Student: One residue stands out on this target, a tryptophan in a loop, with several of the binder's side chains pressed against it. What are we looking at?

Tutor: The target is a GIY-YIG nuclease family protein from Ruoffia, possibly one domain of the full sequence. The binder is a nanobody, a single antibody domain. Both structures and verdicts here are computed: they come from structure prediction, and nobody has measured any binding.

Student: Then here are the two sequences, each numbered straight along its chain.
Target: MDKKSRKQLINEYKNRKPEMGIISIKNNSTKERFLDISKSIQADLNSHRFKLKANWHPNHRIQVIWNEHSEADFEFSVIKELEYEDSTVDYTEKLEAILMECLEADHYASRLNKE
Starting nanobody: QVQLQESGGGLVQAGGSLRLSCKASGIILSKAGVTWYRQAPGKERELVALINPAGTILTVDSVKGRFTISRDNVQNTVYLEMNNLKPEDTAVYYCNAFLRGSSYEYWGQGTQVTVSS

Predicted starting complex, target first:
Amino acid sequence: MDKKSRKQLINEYKNRKPEMGIISIKNNSTKERFLDISKSIQADLNSHRFKLKANWHPNHRIQVIWNEHSEADFEFSVIKELEYEDSTVDYTEKLEAILMECLEADHYASRLNKE
Amino acid sequence: QVQLQESGGGLVQAGGSLRLSCKASGIILSKAGVTWYRQAPGKERELVALINPAGTILTVDSVKGRFTISRDNVQNTVYLEMNNLKPEDTAVYYCNAFLRGSSYEYWGQGTQVTVSS
Repeated sequence: MDKKSRKQLINEYKNRKPEMGIISIKNNSTKERFLDISKSIQADLNSHRFKLKANWHPNHRIQVIWNEHSEADFEFSVIKELEYEDSTVDYTEKLEAILMECLEADHYASRLNKE
Repeated sequence: QVQLQESGGGLVQAGGSLRLSCKASGIILSKAGVTWYRQAPGKERELVALINPAGTILTVDSVKGRFTISRDNVQNTVYLEMNNLKPEDTAVYYCNAFLRGSSYEYWGQGTQVTVSS
């Protein structure tokens, strides 16, 4: 990777501030809620929706429920946002801690990643 | 060992066309969900198009009618045919693949597409 290209990418990354937090995909009929950390909320929610529509989501349980219910039964949302200043910092540990709190607070919740 | 190698990127004028290829070794793409993603400067990475083993194709609205995903099972290659390119299509394009029941996703290194106005 050449020096100018890397410098350009770093500058562009610093000039944007993607929303980070805990994303949720919930089926209102079964009350089941699938949670994951996200460093790019809108992009991740869109990707999950497309994988489910294609019947090719890596989480088997959510794919089964998706196929058994109408899309209107699902709520795609953000349940916690992470406030941060420096977008170049790795927030994985902090996001995982928030995810654990969300999972402990909701008996119907499970991790979207790792079914 | 699995490798995904994208090719076909480059510089093109607005209104032009490019065809991206994702050639795989160590994984059979006809048995995988294969997805093209892109990441533009200053934007979030986004899914562009997906093809699953059954041949179901999904394409995001912003490129619908302009981009076509397809698969060549003999060459073990997935393509993204991009027509009527616009400056906002400028991005690094990544190929992604995974098998049903696996949490492990495979990624290529990406190929740069630059559309000049």

Tutor: The tryptophan is the target's W56. In the starting model the binder's N52, P53, F98 and R100 all pack on it. Beside it, the target's F50, K51, K53 and A54 form a helical patch met by the binder's L47, L50, L58 and V60. At the edge, the binder's E105 forms a salt bridge with the target's K51, and its E44 hydrogen-bonds to the target's S40 and to the backbone of A43.

Student: Let me start with N to L at position 52, in CDR2. N52 packs on the target's W56 and hydrogen-bonds to the backbone of A54. Is this substitution an upgrade over the running best for binding?

Tutor: No, it's a predicted downgrade, and a large one. The model finds no reliable placement for the mutant, so there are no new contacts to read. Leucine is greasy and its side chain can't hydrogen-bond, which probably hurts at a spot where a polar residue sits. The starting design remains the running best.

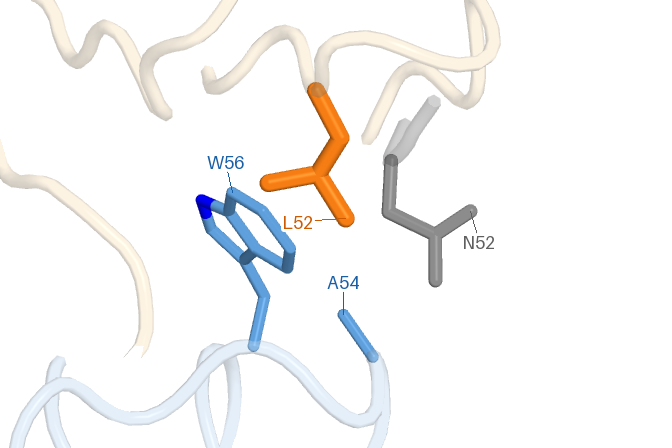
N to L at position 52, with the old side chain in gray, the new one in orange and the target's A54 and W56 in blue. The close-ups each come from a single predicted structure, whose polar contacts are dashed; the text counts only contacts that most of the models share.

Student: Next, L to M at position 50, also in CDR2. L50 packs on the target's K51 and A54. True or false: this would cost the binder some of its binding to the target?

Tutor: False; predicted binding is retained, with no real change either way. M50 keeps K51 and A54 and also reaches W56. Methionine is about as large and greasy as leucine, which likely explains the tie. The substitution isn't carried forward.

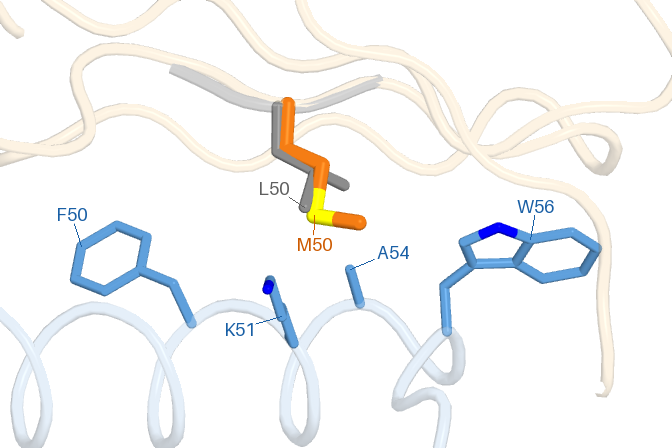
L to M at position 50, shown with the target's F50, K51, A54 and W56.

Student: Now a double mutant: P to A at position 53 and L to Y at position 58, both in CDR2. P53 packs on the target's W56, and L58 on F50, K53 and A54. Could you give me your verdict: a help, a hindrance, or neither?

Tutor: A hindrance, and the predicted loss is large. The mutant has no dependable pose. Alanine offers W56 less surface than proline, and tyrosine brings bulk and a polar hydroxyl to a greasy patch; either could be to blame, and the pair can't tell us which. The running best is unchanged.

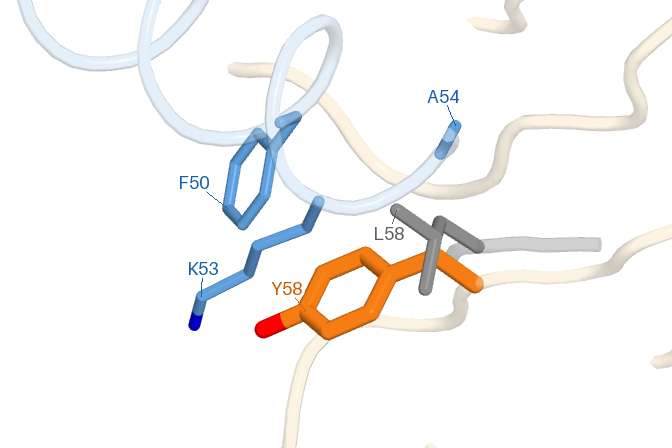
L to Y at position 58, shown with the target's F50, K53 and A54.

Student: Another pair: I to L at position 28 in CDR1, and N to T at position 52. I28 has no steady contact with the target, while N52 has its packing on W56 and its hydrogen bond to the backbone of A54. Does this undermine what the running best already does well?

Tutor: No, it builds on it: the mutant is predicted to bind better, and both substitutions carry forward. T52 still packs on W56 but gives up the hydrogen bond. Elsewhere, the binder's T56 now packs on the target's A54, while L50 loses that contact. So that hydrogen bond seems dispensable, but the contacts don't show where the gain comes from, and the two changes can't be separated.

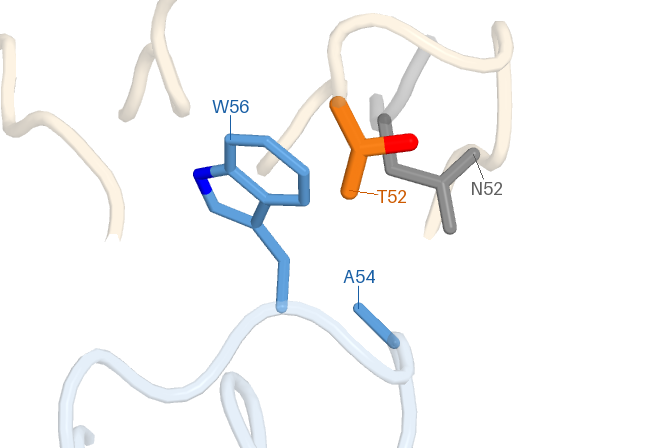
N to T at position 52, shown with the target's A54 and W56.

Student: From that new running best, take K to I at position 31 in CDR1 and A to V at position 54 in CDR2. The binder's K31 only grazes the target's W56, and the binder's own A54 has no steady contact. Is the pair an upgrade?

Tutor: Yes, it's a predicted upgrade, and both substitutions join the running best. Yet the contacts hardly move: I31 still just grazes W56, and V54 still touches nothing steadily. The interface doesn't explain this improvement, so I'd credit the pair and leave the cause open.

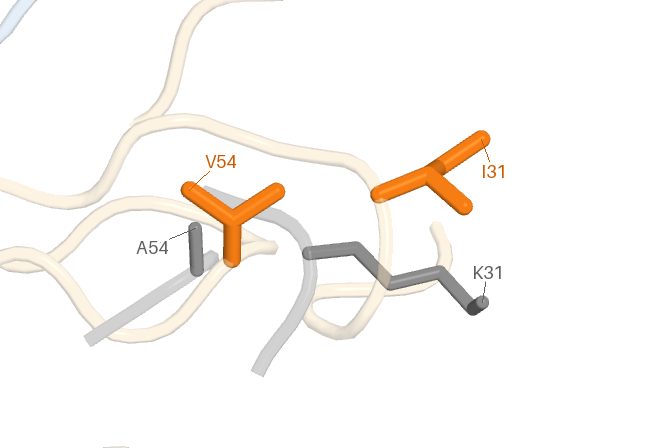
K to I at position 31 and A to V at position 54, with no target residue close enough to be drawn.

Student: Next, L to E at position 50 with L to A at position 99, in CDR3. L50 now packs on the target's K51, and L99 lightly meets P58. True or false: this would cost the binder some of its binding?

Tutor: True, predicted binding is lost, and heavily. No trustworthy pose emerges. A glutamate might look like a partner for the positive K51, but it also puts a charge beside the greasy F50 and A54, which may be the trouble. The alanine at 99 could contribute too. The running best stands.

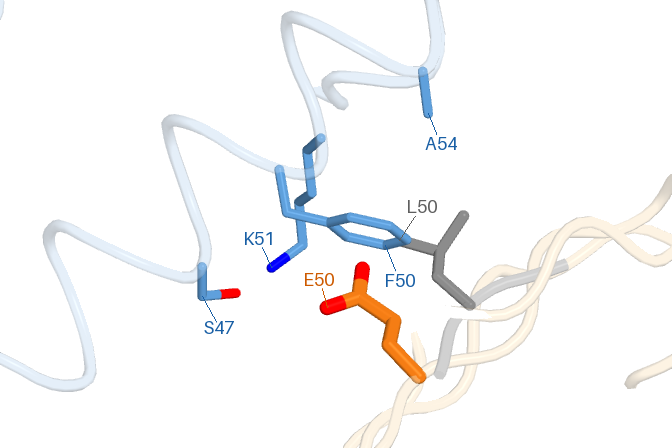
L to E at position 50, shown with the target's S47, F50, K51 and A54.

Student: What about L to F at position 99 alone? L99 has just that light touch on the target's P58. A help, a hindrance, or neither?

Tutor: A help, by prediction, and as a single substitution it earns the credit itself. F99 is carried forward. It lightly touches W56 as well as P58, and the binder's L50 now packs on F50 and A54 in addition to K51. One contact goes, between the binder's S103 and the target's N113. A larger, aromatic side chain probably suits the neighborhood of a tryptophan and a proline.

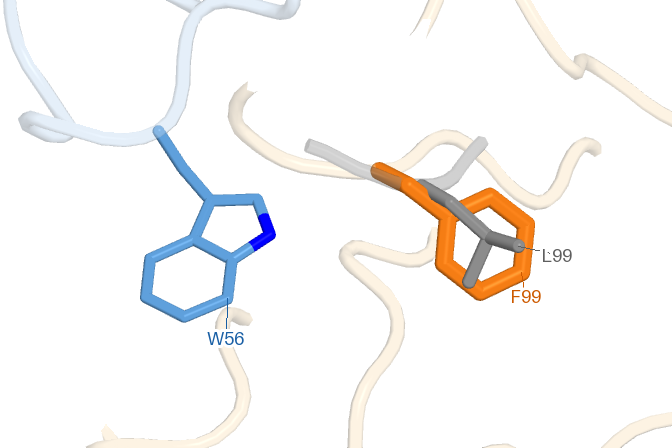
L to F at position 99, shown with the target's W56.

Student: Now L to Y at position 58 together with S to Y at position 103 in CDR3. L58 packs on the target's F50, K53 and A54; S103 skims N113, K114 and E115. Does this undermine what the running best does well?

Tutor: Yes, it undermines it, with a large predicted loss. Y103 does pack on N113 and K114, but Y58 keeps only F50 and K53, and the binder's L50 drops F50 and A54. Bulky tyrosine at 58 may disturb the greasy patch, though the two changes aren't separated. Neither is kept.

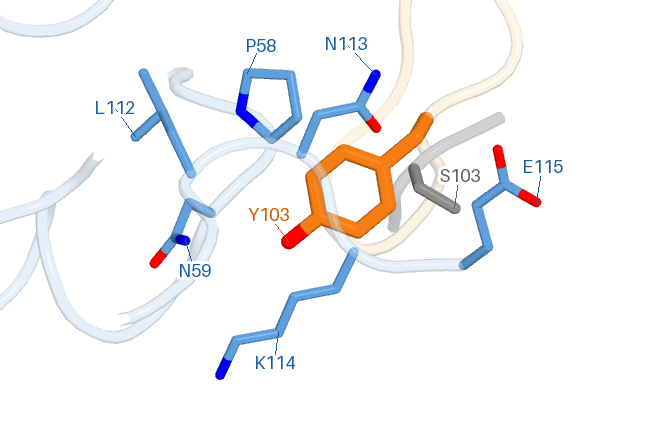
S to Y at position 103, shown with the target's P58, N59, L112, N113, K114 and E115.

Student: Then G to L at position 33 in CDR1, with S to W at position 102 in CDR3. G33 sits lightly against the target's W56, and S102 lightly against P58. Is that an upgrade?

Tutor: No, it's a downgrade, and the predicted drop is large. The mutant's pose can't be trusted. Both substitutions put a big side chain where a tiny one sat, so crowding is a fair guess, but not which one causes it. The running best holds.

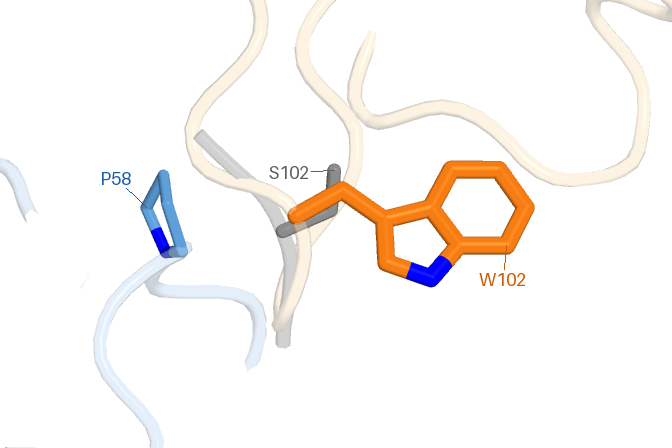
S to W at position 102, with the mutant laid onto the earlier design's pose and the target's P58 shown.

Student: Let me return to L to M at position 50, this time with P to T at position 53. L50 now packs on the target's F50, K51 and A54, and P53 on W56. True or false: this costs the binder some binding?

Tutor: True, and the predicted loss is large. M50 keeps only K51, while T53 still packs on W56. The binder's E44 loses its hydrogen bond to the backbone of A43, and E105 its salt bridge with K51. Since methionine alone made no real difference in the starting design, threonine at 53 is a suspect, but the background has changed since then. Both are dropped.

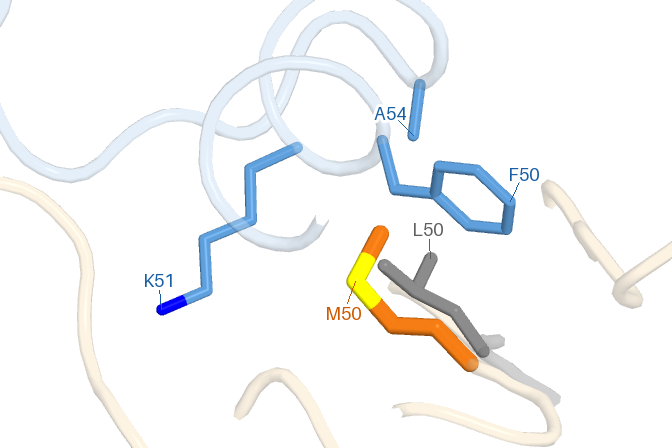
L to M at position 50, shown with the target's F50, K51 and A54.

Student: Suppose the patch gets aromatics instead: L to F at position 50 and L to F at position 58. The two leucines share the target's F50, K51, K53 and A54. Help, hindrance, or neither?

Tutor: A hindrance, with a large predicted loss. Oddly, much of the contact survives. The binder's new F50 packs on the target's K51, A54 and W56, F58 keeps all of L58's partners, and L47 gains S47. E44 loses its hydrogen bond to S40. The contacts don't account for so big a drop; the extra bulk of two phenylalanines is one possibility. The leucines stay.

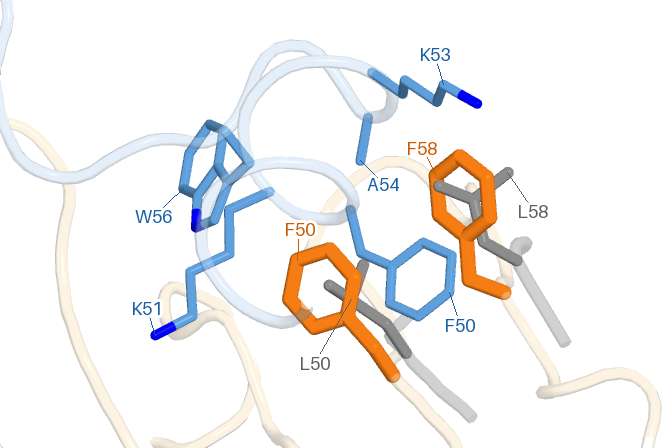
L to F at positions 50 and 58, shown with the target's F50, K51, K53, A54 and W56.

Student: In CDR3, F to G at position 99 comes with R to K at position 100. F99 lightly touches the target's W56 and P58, and R100 packs on W56. Does this pair undermine the running best?

Tutor: No, it keeps pace; the predictions see no real difference. K100 packs on N55 and W56 and hydrogen-bonds to N55, both side chain and backbone. G99 still grazes W56, H57 and P58, and the binder's G101 makes a backbone-to-backbone hydrogen bond with H57. Lysine keeps arginine's positive charge, and its new contacts may offset the lost phenylalanine. The running best keeps F99 and R100.

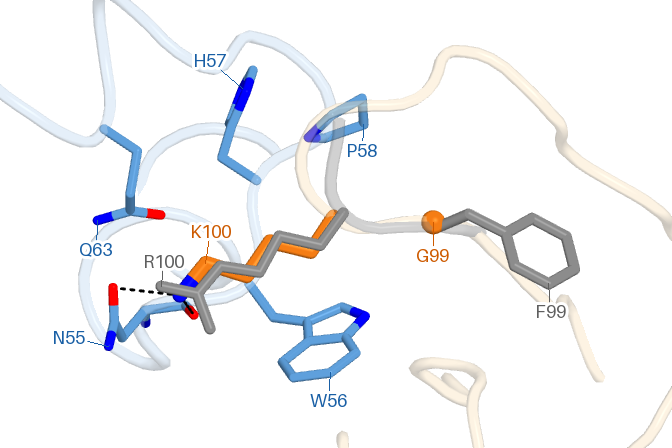
F to G at position 99 and R to K at position 100, shown with the target's N55, W56, H57, P58 and Q63.

Student: Next, L to N at position 50 and P to H at position 53. L50 has its packing on the target's F50, K51 and A54, and P53 on W56. An upgrade?

Tutor: No, it's a downgrade, again a large one by prediction, with no convincing pose. Asparagine is polar and a poor match for F50 and A54, which is a likely part of the problem. Histidine at 53 may share the blame. Nothing carries forward.

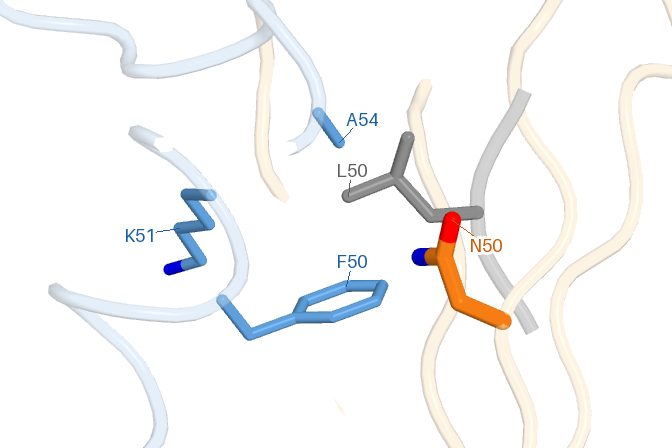
L to N at position 50, shown with the target's F50, K51 and A54.

Student: Here's a tiny one: G to A at position 33, on its own. G33 just brushes the target's W56. True or false: it costs the binder some binding?

Tutor: True, and for one methyl group the predicted loss is strikingly large. A33 now packs on W56, but the binder's L50 lets go of F50 and K51, and G101 loses its backbone-to-backbone hydrogen bond with P58. Probably even that little bulk shifts the neighbors, so more contact with W56 isn't automatically better. G33 stays.

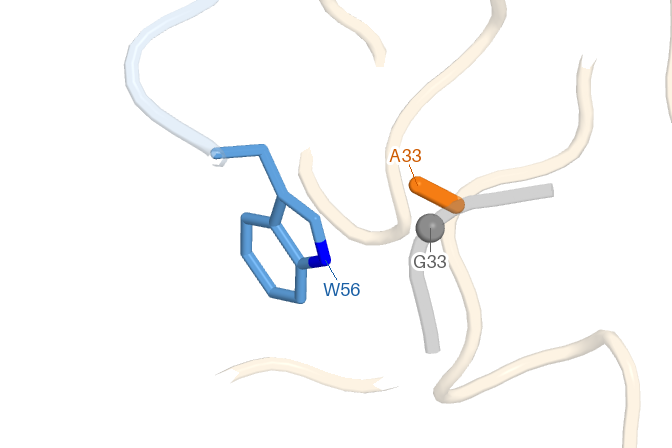
G to A at position 33, shown with the target's W56.

Student: Now L to A at position 58 with F to N at position 98, in CDR3. L58 packs on the target's F50, K53 and A54, and F98 on K51, W56 and P58. Your verdict?

Tutor: A hindrance, with a large predicted loss. A58 reaches only F50. N98 swaps its packing for a hydrogen bond to W56. L47 gains S47 and L50 gains W56, but L50 loses K51, Y37 its hydrogen bond to S47, and E105 its salt bridge with K51. Two smaller side chains bury less greasy surface, a likely cost, though their shares are unknown. The running best is untouched.

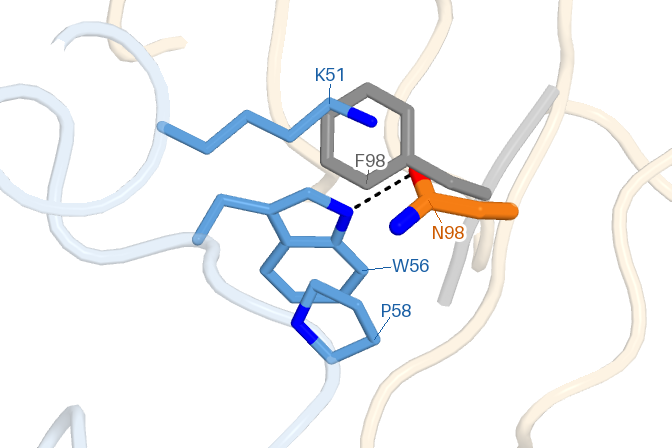
F to N at position 98, shown with the target's K51, W56 and P58.

Student: What of T to K at position 52 with R to Q at position 100? Both T52 and R100 pack on the target's W56. Does the pair undermine the running best?

Tutor: Yes, it undermines it, and the predicted loss is large, with no pose to rely on. Lysine is long and charged where threonine is small, and glutamine lacks arginine's positive charge. Either could matter; the pair doesn't say which. T52 and R100 remain.

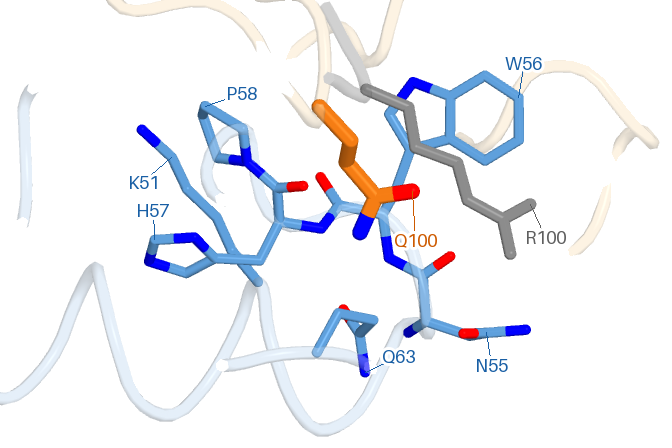
R to Q at position 100, with the mutant laid onto the earlier design's pose and the target's K51, N55, W56, H57, P58 and Q63 shown.

Student: And G to L at position 33 without a partner? G33 still only brushes the target's W56. Is it an upgrade?

Tutor: No, it's a downgrade, with a large predicted loss and no pose worth reading. This time leucine at 33 is answerable by itself. Together with the alanine result, it suggests there is little room here for any side chain.

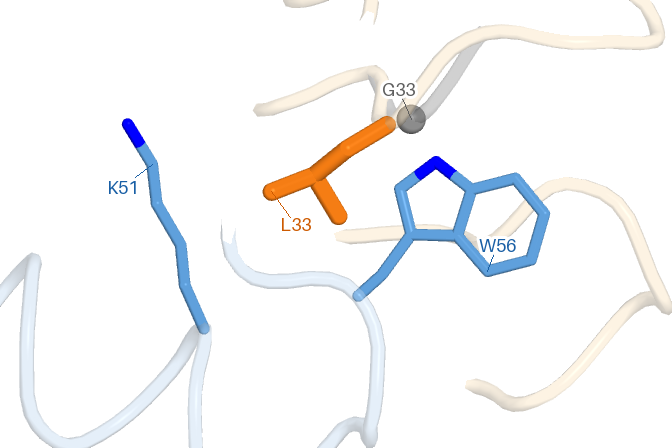
G to L at position 33, with the mutant laid onto the earlier design's pose and the target's K51 and W56 shown.

Student: So which design comes out on top?

Tutor: The running best with I28L, N52T, K31I, A54V and L99F. It is predicted to be far better than the starting design, though whether it truly binds is unknown.
Final nanobody: QVQLQESGGGLVQAGGSLRLSCKASGILLSIAGVTWYRQAPGKERELVALITPVGTILTVDSVKGRFTISRDNVQNTVYLEMNNLKPEDTAVYYCNAFFRGSSYEYWGQGTQVTVSS

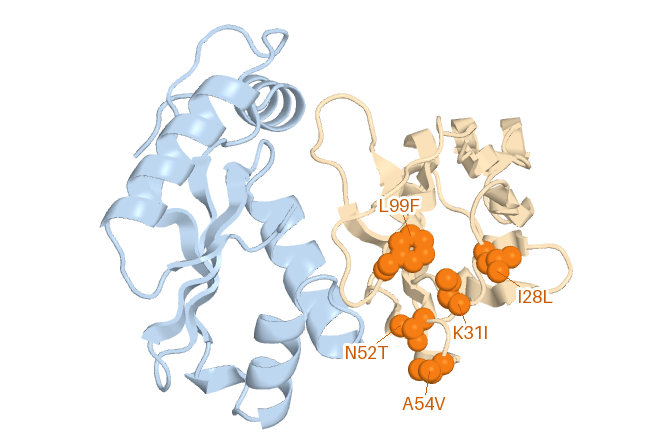
The whole final complex, with the target in pale blue, the binder in pale orange and the side chains that differ from the start as orange spheres.

Student: What does this target want from a binder, then?

Tutor: The predictions favor a greasy, closely fitted surface around W56 and the neighboring helix. At 50 and 58, keep leucine against the target's F50, K51, K53 and A54. Methionine at 50 is tolerated alone in the starting design, but glutamate, asparagine and phenylalanine there, and tyrosine, phenylalanine and alanine at 58, all sit in mutants that fall far behind. Those were paired changes, so the individual blame is uncertain.

Around W56, keep glycine at 33; that is the firmest lesson, because alanine and leucine each fail alone. Proline at 53 looks wise, since every mutant replacing it does badly, though always with a partner. At 52, small, polar threonine fits the best design, while leucine alone is costly. Phenylalanine at 98 appears valuable, and at 99 it helps, though glycine there is tolerated alongside lysine at 100. Position 100 seems to want a positive charge, as arginine or lysine.

At the rim, the final model pairs the binder's E105 with K51, R45 with D44, and E44 with S40 and the backbone of A43. These are worth preserving, but none was changed directly, so their value is inferred. Above all, avoid bulk at 33, and be wary of charged or polar side chains at 50.